# Antibody Fv substitutions at a helical surface of a Rap1a immunity protein domain

The binder covered a largely helical surface of a Rap1a immunity protein domain-containing protein from Hyphobacterium. Two helical stretches and nearby loops presented aspartates, glutamines and serines, interspersed with small hydrophobic side chains. All structures and effects described here came from computation and interface scoring, not from experiment.

Target sequence: MLTVLAAALSLTAQTAEFTHDPDLLSQYMVQACQVQQVGRNGATEAENLPFCTCLDGELASNASDELYRIFALGSQGAIGEDAQIDAAMAQAESQRIFLEMPAEEQAGVQPVLQSAVLACRDEAPVTTSAQ

Starting Fv: VH: DVQLQESGPSLVKPSQTLSLTCSVTGDSIPSDPWSWIRKFPGNRLEYMGFVGDYAWIYYNPSLKSRISITRDTSKNQYYLDLNSVTTEDTATYYCANTVGSYWGQGTLVTVSA VL: DIVLTQSPATLSVTPGNSVSLSCRASQSVKSRLHWYQQKSHESPRLLIKYADELESGIPSRFSGSGSGTDFTLSINSVETEDFGMYFCQQSLGHLRTFGGGTKLEIK

Predicted starting complex, target first:
Amino acid sequence: MLTVLAAALSLTAQTAEFTHDPDLLSQYMVQACQVQQVGRNGATEAENLPFCTCLDGELASNASDELYRIFALGSQGAIGEDAQIDAAMAQAESQRIFLEMPAEEQAGVQPVLQSAVLACRDEAPVTTSAQ
Amino acid sequence: DVQLQESGPSLVKPSQTLSLTCSVTGDSIPSDPWSWIRKFPGNRLEYMGFVGDYAWIYYNPSLKSRISITRDTSKNQYYLDLNSVTTEDTATYYCANTVGSYWGQGTLVTVSA
Amino acid sequence: DIVLTQSPATLSVTPGNSVSLSCRASQSVKSRLHWYQQKSHESPRLLIKYADELESGIPSRFSGSGSGTDFTLSINSVETEDFGMYFCQQSLGHLRTFGGGTKLEIK
């Protein structure tokens, strides 16, 4: 009985305690998008805000709640020391959620992401590297 | 516990800028974005926009050319500026965290000549 | 914009009876629908978040249900302190929108 209780408490202590709040997840997603886009296109974070806001909205609308959380936490993992949360643990939690998803949902990840990027292409900044 | 309080003038003339401050105090202040919402006569609520950490700002498209939401993190203060006001901007203005757990008391702003 | 249509506009009830308030969205908001109460001269107060999650400190006589486009706020055994306005609000997009409200008044 005591061993079972200790195991249960240890198991809960092993899981990452990241938010399920969509508003905080949205903040994670948009910030990470802005940081990554600077490295990709050379525009400022502010110039990338319309695209990143659009992308987050499309994912929130079209992804399941679990998939959206994967995107938000994984995006924080991708920006390392710029992250709002522990990037390594966020990346690990994102991967854990993905591996526990039904195979049908796993297969839907790329189409959902590609569709969202396409839907938001007109919000992307005009940059010197794009010209 | 977290407390929000709006402050600013209660009367603004048409074509002027409406400027309000939200002061946030307390323990365990939420990290989600901070919003401005207004309630018109007749009980219609309108979401105006938010400011989050890391320069994340969103404005209602209907207000985009006139609105500015900013923050001073050292004071835990959030600011609303609404330019070129008309009598249609008469409303009670609220600040709140975006999750909606905490709201200010609201401040009535009347736009009148 | 996602339009939220609340019905009825006014609901008269005798304390002790139960009521249900409706909110219909113009498109799916999944479960990102929240309910607020606003009494005269007070700020909005969050009751239910994410369709069915009771906010901390809210009496258990309040409950929410629904998903997609159709949502219901239920109040079991209405008390005199429950009279006031009730608003639904969606948070699926960055532009949050509110319903027009339901006034709950004493019969």

Residues were numbered sequentially along each chain, without a standard antibody scheme. Each variant was compared with the template, the best design up to that point.

## CDR-H1, CDR-H2 and CDR-L2 near target Asp21 to Val30

Heavy-chain Trp56→Tyr, in CDR-H2, was predicted to improve binding. Tyrosine lay against target Ser26, Gln27 and Val30, just as tryptophan had. Elsewhere, light-chain Lys30 gained contact with target Ser61, and heavy-chain Ser31 lost a backbone hydrogen bond to target Gln27. The smaller ring may have fitted the helix more comfortably, although the contacts did not establish why. This variant became the template.

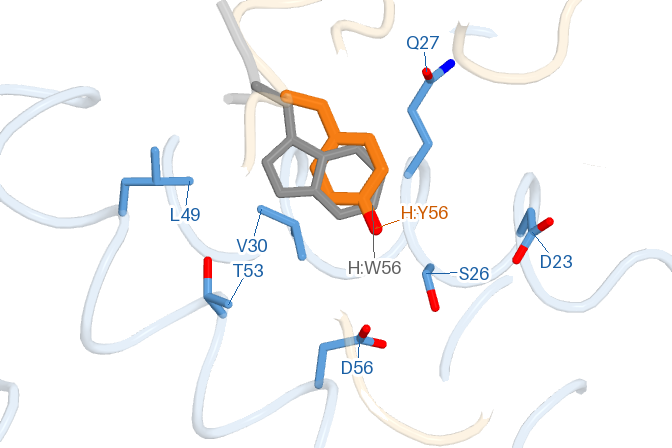
Heavy-chain Trp56→Tyr beside target Ser26, Gln27 and Val30, with the old side chain gray, the new one orange and target residues blue. These views use one predicted model apiece and draw its polar contacts as dashes; the text follows the consensus of the predictions, so the two can differ.

Heavy-chain Pro33→Phe, in CDR-H1, was far inferior by the score. The proline had only grazed target Asp23 and Gln27, and with phenylalanine the complex could not be modelled reliably. A large ring may have lacked room, or the loop may have depended on proline's rigidity. Proline was kept.

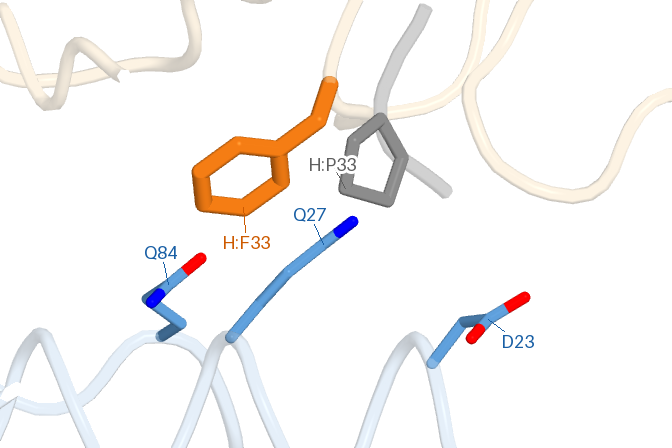
Heavy-chain Pro33→Phe with target Asp23, Gln27 and Gln84.

Light-chain Tyr50→Arg, in CDR-L2, left predicted binding essentially unchanged. Tyrosine had rested on target Pro22 and hydrogen-bonded to target Asp21. Arginine kept only the proline contact, forming no salt bridge despite the nearby acid. The hydrogen bond therefore seemed dispensable, and the template retained tyrosine.

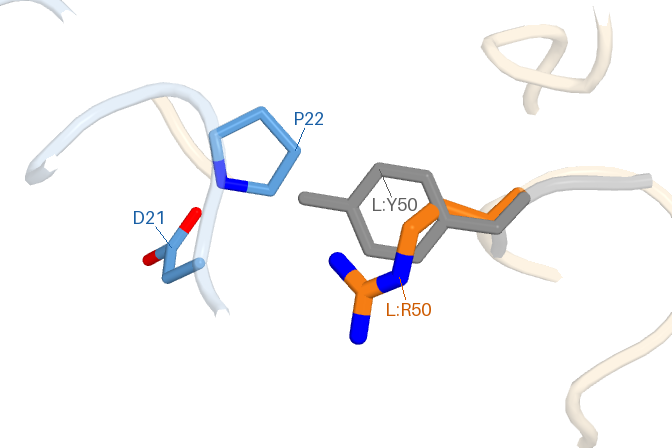
Light-chain Tyr50→Arg with target Asp21 and Pro22.

Heavy-chain Gly52→Asp, in CDR-H2, was expected to give a much weaker binder and was not adopted. Glycine had made slight contact with target Gln27, whereas the variant had no dependable binding orientation. Adding a charged side chain where there had been none could have crowded the helix or strained the loop.

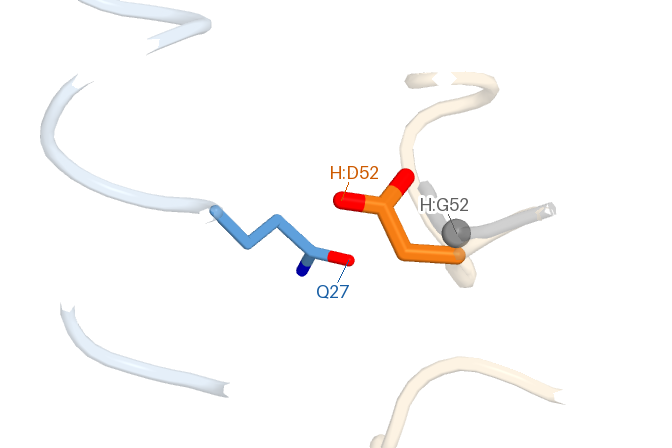
Heavy-chain Gly52→Asp near target Gln27, with the variant superposed on the template's pose.

Heavy-chain Tyr56→Lys was predicted to impair binding severely. The ring had spanned target Ser26, Gln27 and Val30, and no convincing complex emerged without it. A flexible, charged chain was probably a poor replacement for a flat surface against this uncharged patch. Tyrosine stayed.

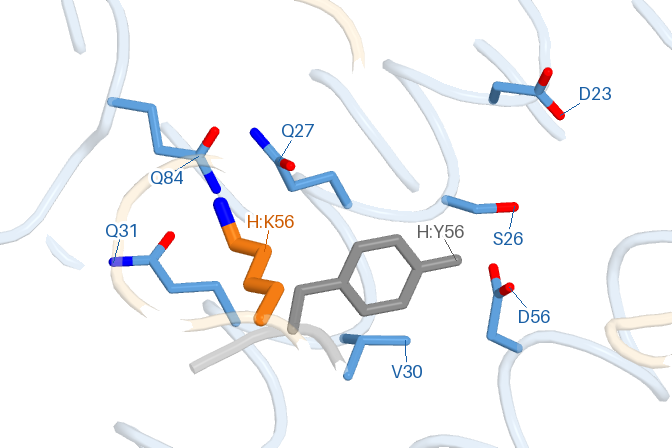
Heavy-chain Tyr56→Lys near target Ser26, Gln27 and Val30, with the variant superposed on the template's pose.

## CDR-L1, CDR-L3 and CDR-H2 across the two helical stretches

The light-chain His94→Asp variant, altered in CDR-L3, was expected to be a far weaker binder and was set aside. Histidine had lain against target Thr53 and Asp56, hydrogen-bonding to the latter. The variant could not be placed with confidence, plausibly because a hydrogen-bond donor had given way to a carboxylate that would repel target Asp56.

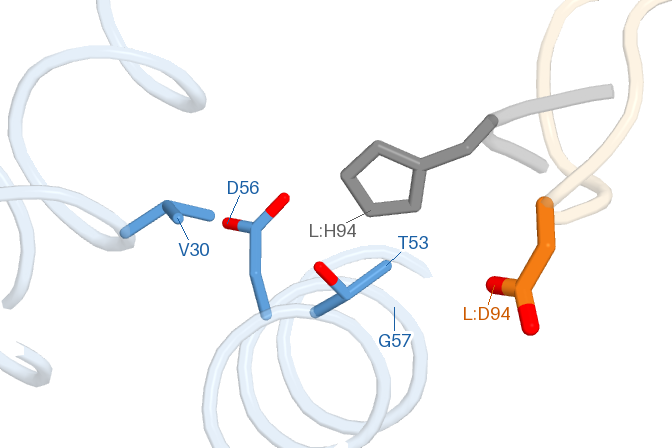
Light-chain His94→Asp near target Thr53 and Asp56, with the variant superposed on the template's pose.

Light-chain Arg32→Leu, in CDR-L1, was markedly inferior by the score. Arginine had touched target Pro22 in the template and had also formed a salt bridge with target Asp65 in the starting model. Leucine gave no reliable complex, suggesting that hydrophobic contact could not replace arginine's reach and charge. Arginine was retained.

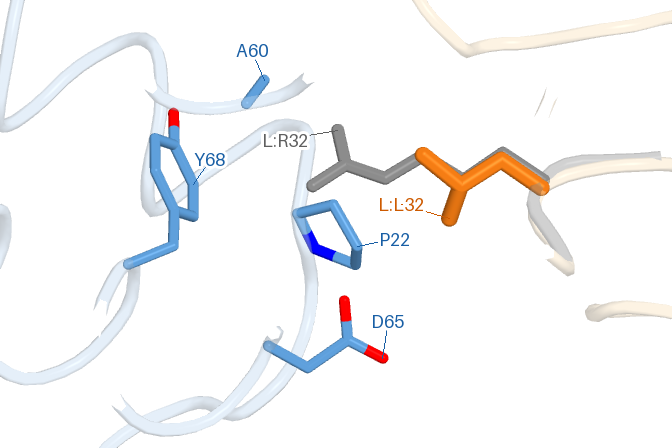
Light-chain Arg32→Leu near target Pro22 and Asp65, with the variant superposed on the template's pose.

Heavy-chain Tyr56→Leu was predicted to impair binding greatly and was discarded. Where tyrosine had covered target Ser26, Gln27 and Val30, leucine left the binding orientation uncertain. Both tryptophan and tyrosine had supported a complex, while lysine and leucine had not, so the patch appeared to need an aromatic ring rather than hydrophobicity alone.

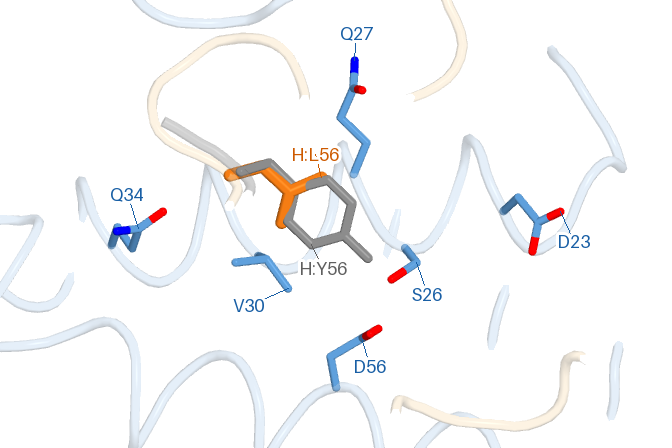
Heavy-chain Tyr56→Leu with target Ser26, Gln27 and Val30.

Heavy-chain Ile57→Thr, in CDR-H2, was expected to yield a weaker binder. Both side chains merely brushed target Leu49, so the contacts did not explain the decline. The smaller, more polar threonine may have supported the loop less well. The template kept isoleucine.

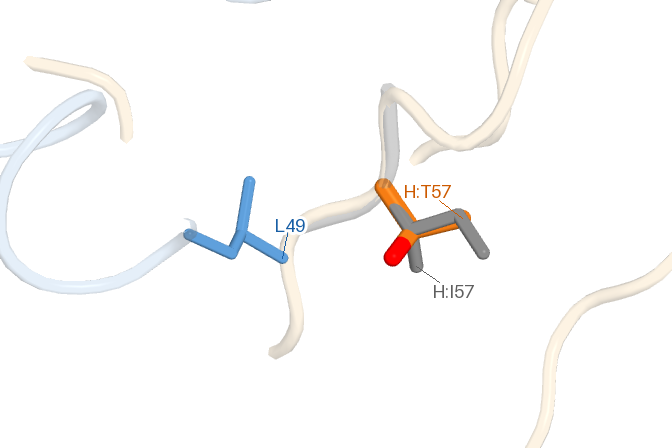
Heavy-chain Ile57→Thr with target Leu49.

Light-chain Lys30→Tyr, in CDR-L1, was far inferior by the score and was not carried forward. Lysine had hydrogen-bonded to the backbone of target Ala60 and Ala63, touched Ser61 and formed a salt bridge with Asp65. With tyrosine, no trustworthy arrangement was found. An ammonium group can serve several carbonyls and a carboxylate at once, which a neutral phenol presumably could not do at this helix end.

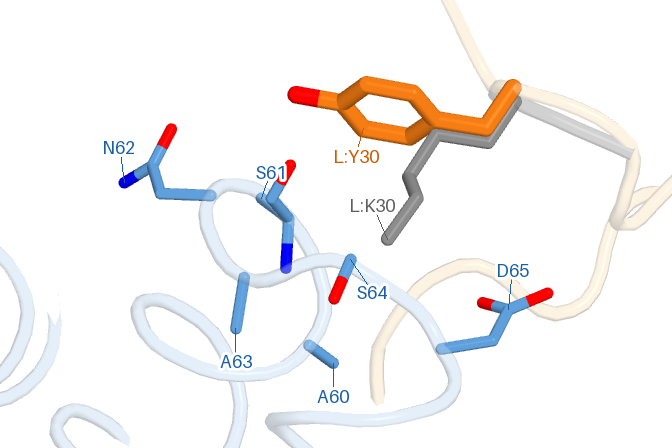
Light-chain Lys30→Tyr near target Ala60, Ser61, Ala63 and Asp65, with the variant superposed on the template's pose.

Heavy-chain Tyr54→Asp, in CDR-H2, was predicted to impair binding substantially. The tyrosine had rested against target Gln31 and Gln84, whereas the variant's position on the target was unresolved. Aspartate probably lacked the breadth to cover both glutamines, and it added charge to a loop facing an acidic protein. Tyrosine remained.

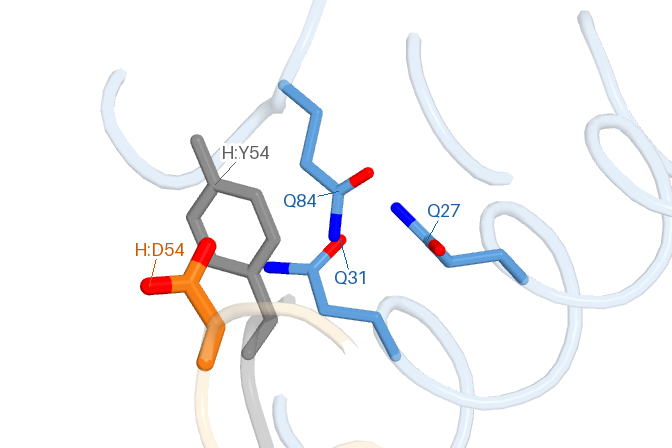
Heavy-chain Tyr54→Asp with target Gln27, Gln31 and Gln84.

Light-chain Arg32→Phe was expected to produce a much weaker binder and was rejected. The Fv was modelled in a different orientation, with phenylalanine against target Glu104 and Ala107, whereas arginine had contacted Pro22. Neither leucine nor phenylalanine had preserved the original arrangement with confidence, consistent with a role for positive charge here.

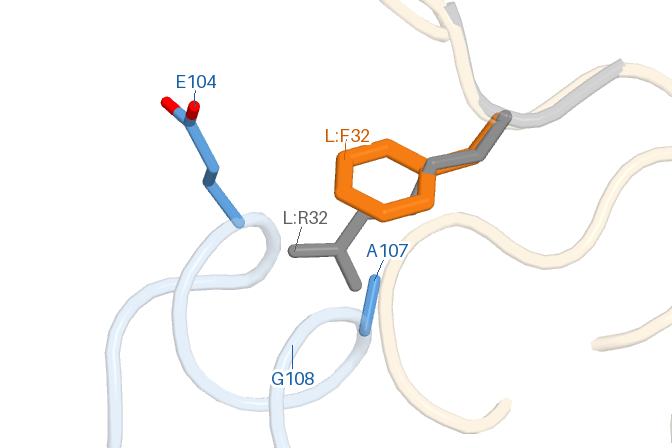
Light-chain Arg32→Phe near target Glu104, Ala107 and Gly108, with the template superposed on the variant's pose.

## CDR-L3 and CDR-H3 near target Ser61 and Asp23

Light-chain Gly93→Lys, in CDR-L3, was superior by the score. Glycine had made no consistent contact, while lysine reached target Ser61 and hydrogen-bonded to it. Heavy-chain Asp32 meanwhile lost its contact with target Leu24. The new bond, perhaps aided by positive charge near an acidic surface, was a likely source of the gain. The substitution entered the template.

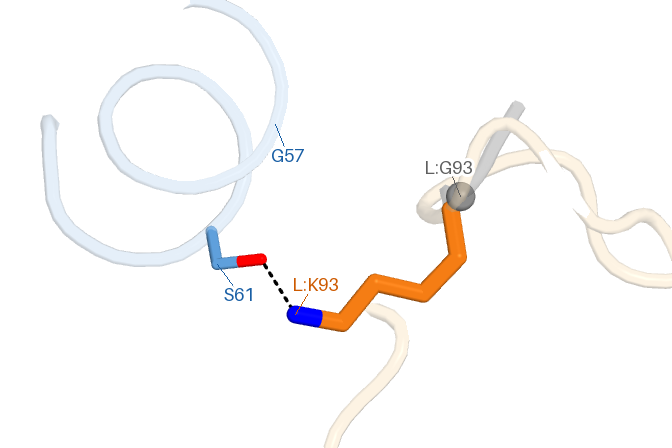
Light-chain Gly93→Lys with target Gly57 and Ser61.

Heavy-chain Thr98→Pro, in CDR-H3, was predicted to improve binding and was carried forward. Threonine had only skimmed target Asp23 in the template, whereas proline sat against it. Light-chain Tyr50 lost its hydrogen bond to target Asp21, again suggesting that this bond was not essential. Proline may have helped through closer packing or by stiffening the short loop.

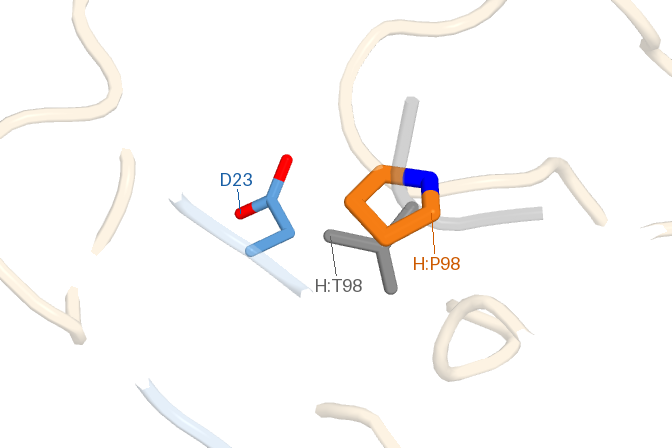
Heavy-chain Thr98→Pro with target Asp23.

## The assembled interface and the target's preferences

The best design combined heavy-chain Trp56→Tyr and Thr98→Pro with light-chain Gly93→Lys. Its interface was modelled with confidence, and it was expected to be a much stronger binder than the starting Fv.

Final Fv: VH: DVQLQESGPSLVKPSQTLSLTCSVTGDSIPSDPWSWIRKFPGNRLEYMGFVGDYAYIYYNPSLKSRISITRDTSKNQYYLDLNSVTTEDTATYYCANPVGSYWGQGTLVTVSA VL: DIVLTQSPATLSVTPGNSVSLSCRASQSVKSRLHWYQQKSHESPRLLIKYADELESGIPSRFSGSGSGTDFTLSINSVETEDFGMYFCQQSLKHLRTFGGGTKLEIK

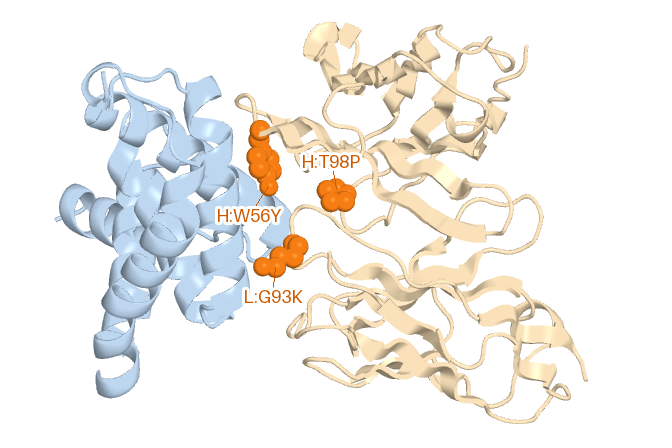
The final complex, with the target pale blue, the binder pale orange and side chains differing from the start as orange spheres.

On the heavy-chain side, the predictions favored aromatic rings against uncharged patches: Tyr56 on target Ser26, Gln27 and Val30, and Tyr54 on target Gln31 and Gln84. They also favored compact residues near target Asp23 and Gln27, namely heavy-chain Pro33, Gly52 and Pro98, and isoleucine over threonine at heavy-chain position 57.

On the light-chain side, they favored cations and hydrogen-bond donors. Lys30 and Arg32 paired with target Asp65, Lys93 bonded to target Ser61, and His94 bonded to target Asp56. Light-chain Arg96 formed a salt bridge with target Asp23 but was never varied. Light-chain position 50 accepted either tyrosine or arginine against target Pro22.

The predictions disfavored non-aromatic residues at heavy-chain position 56, a bulky ring at heavy-chain position 33, and uncharged replacements for light-chain Lys30 and Arg32. They also argued against adding acid to this interface, since aspartate was strongly disfavored wherever it was introduced: heavy-chain positions 52 and 54 and light-chain position 94.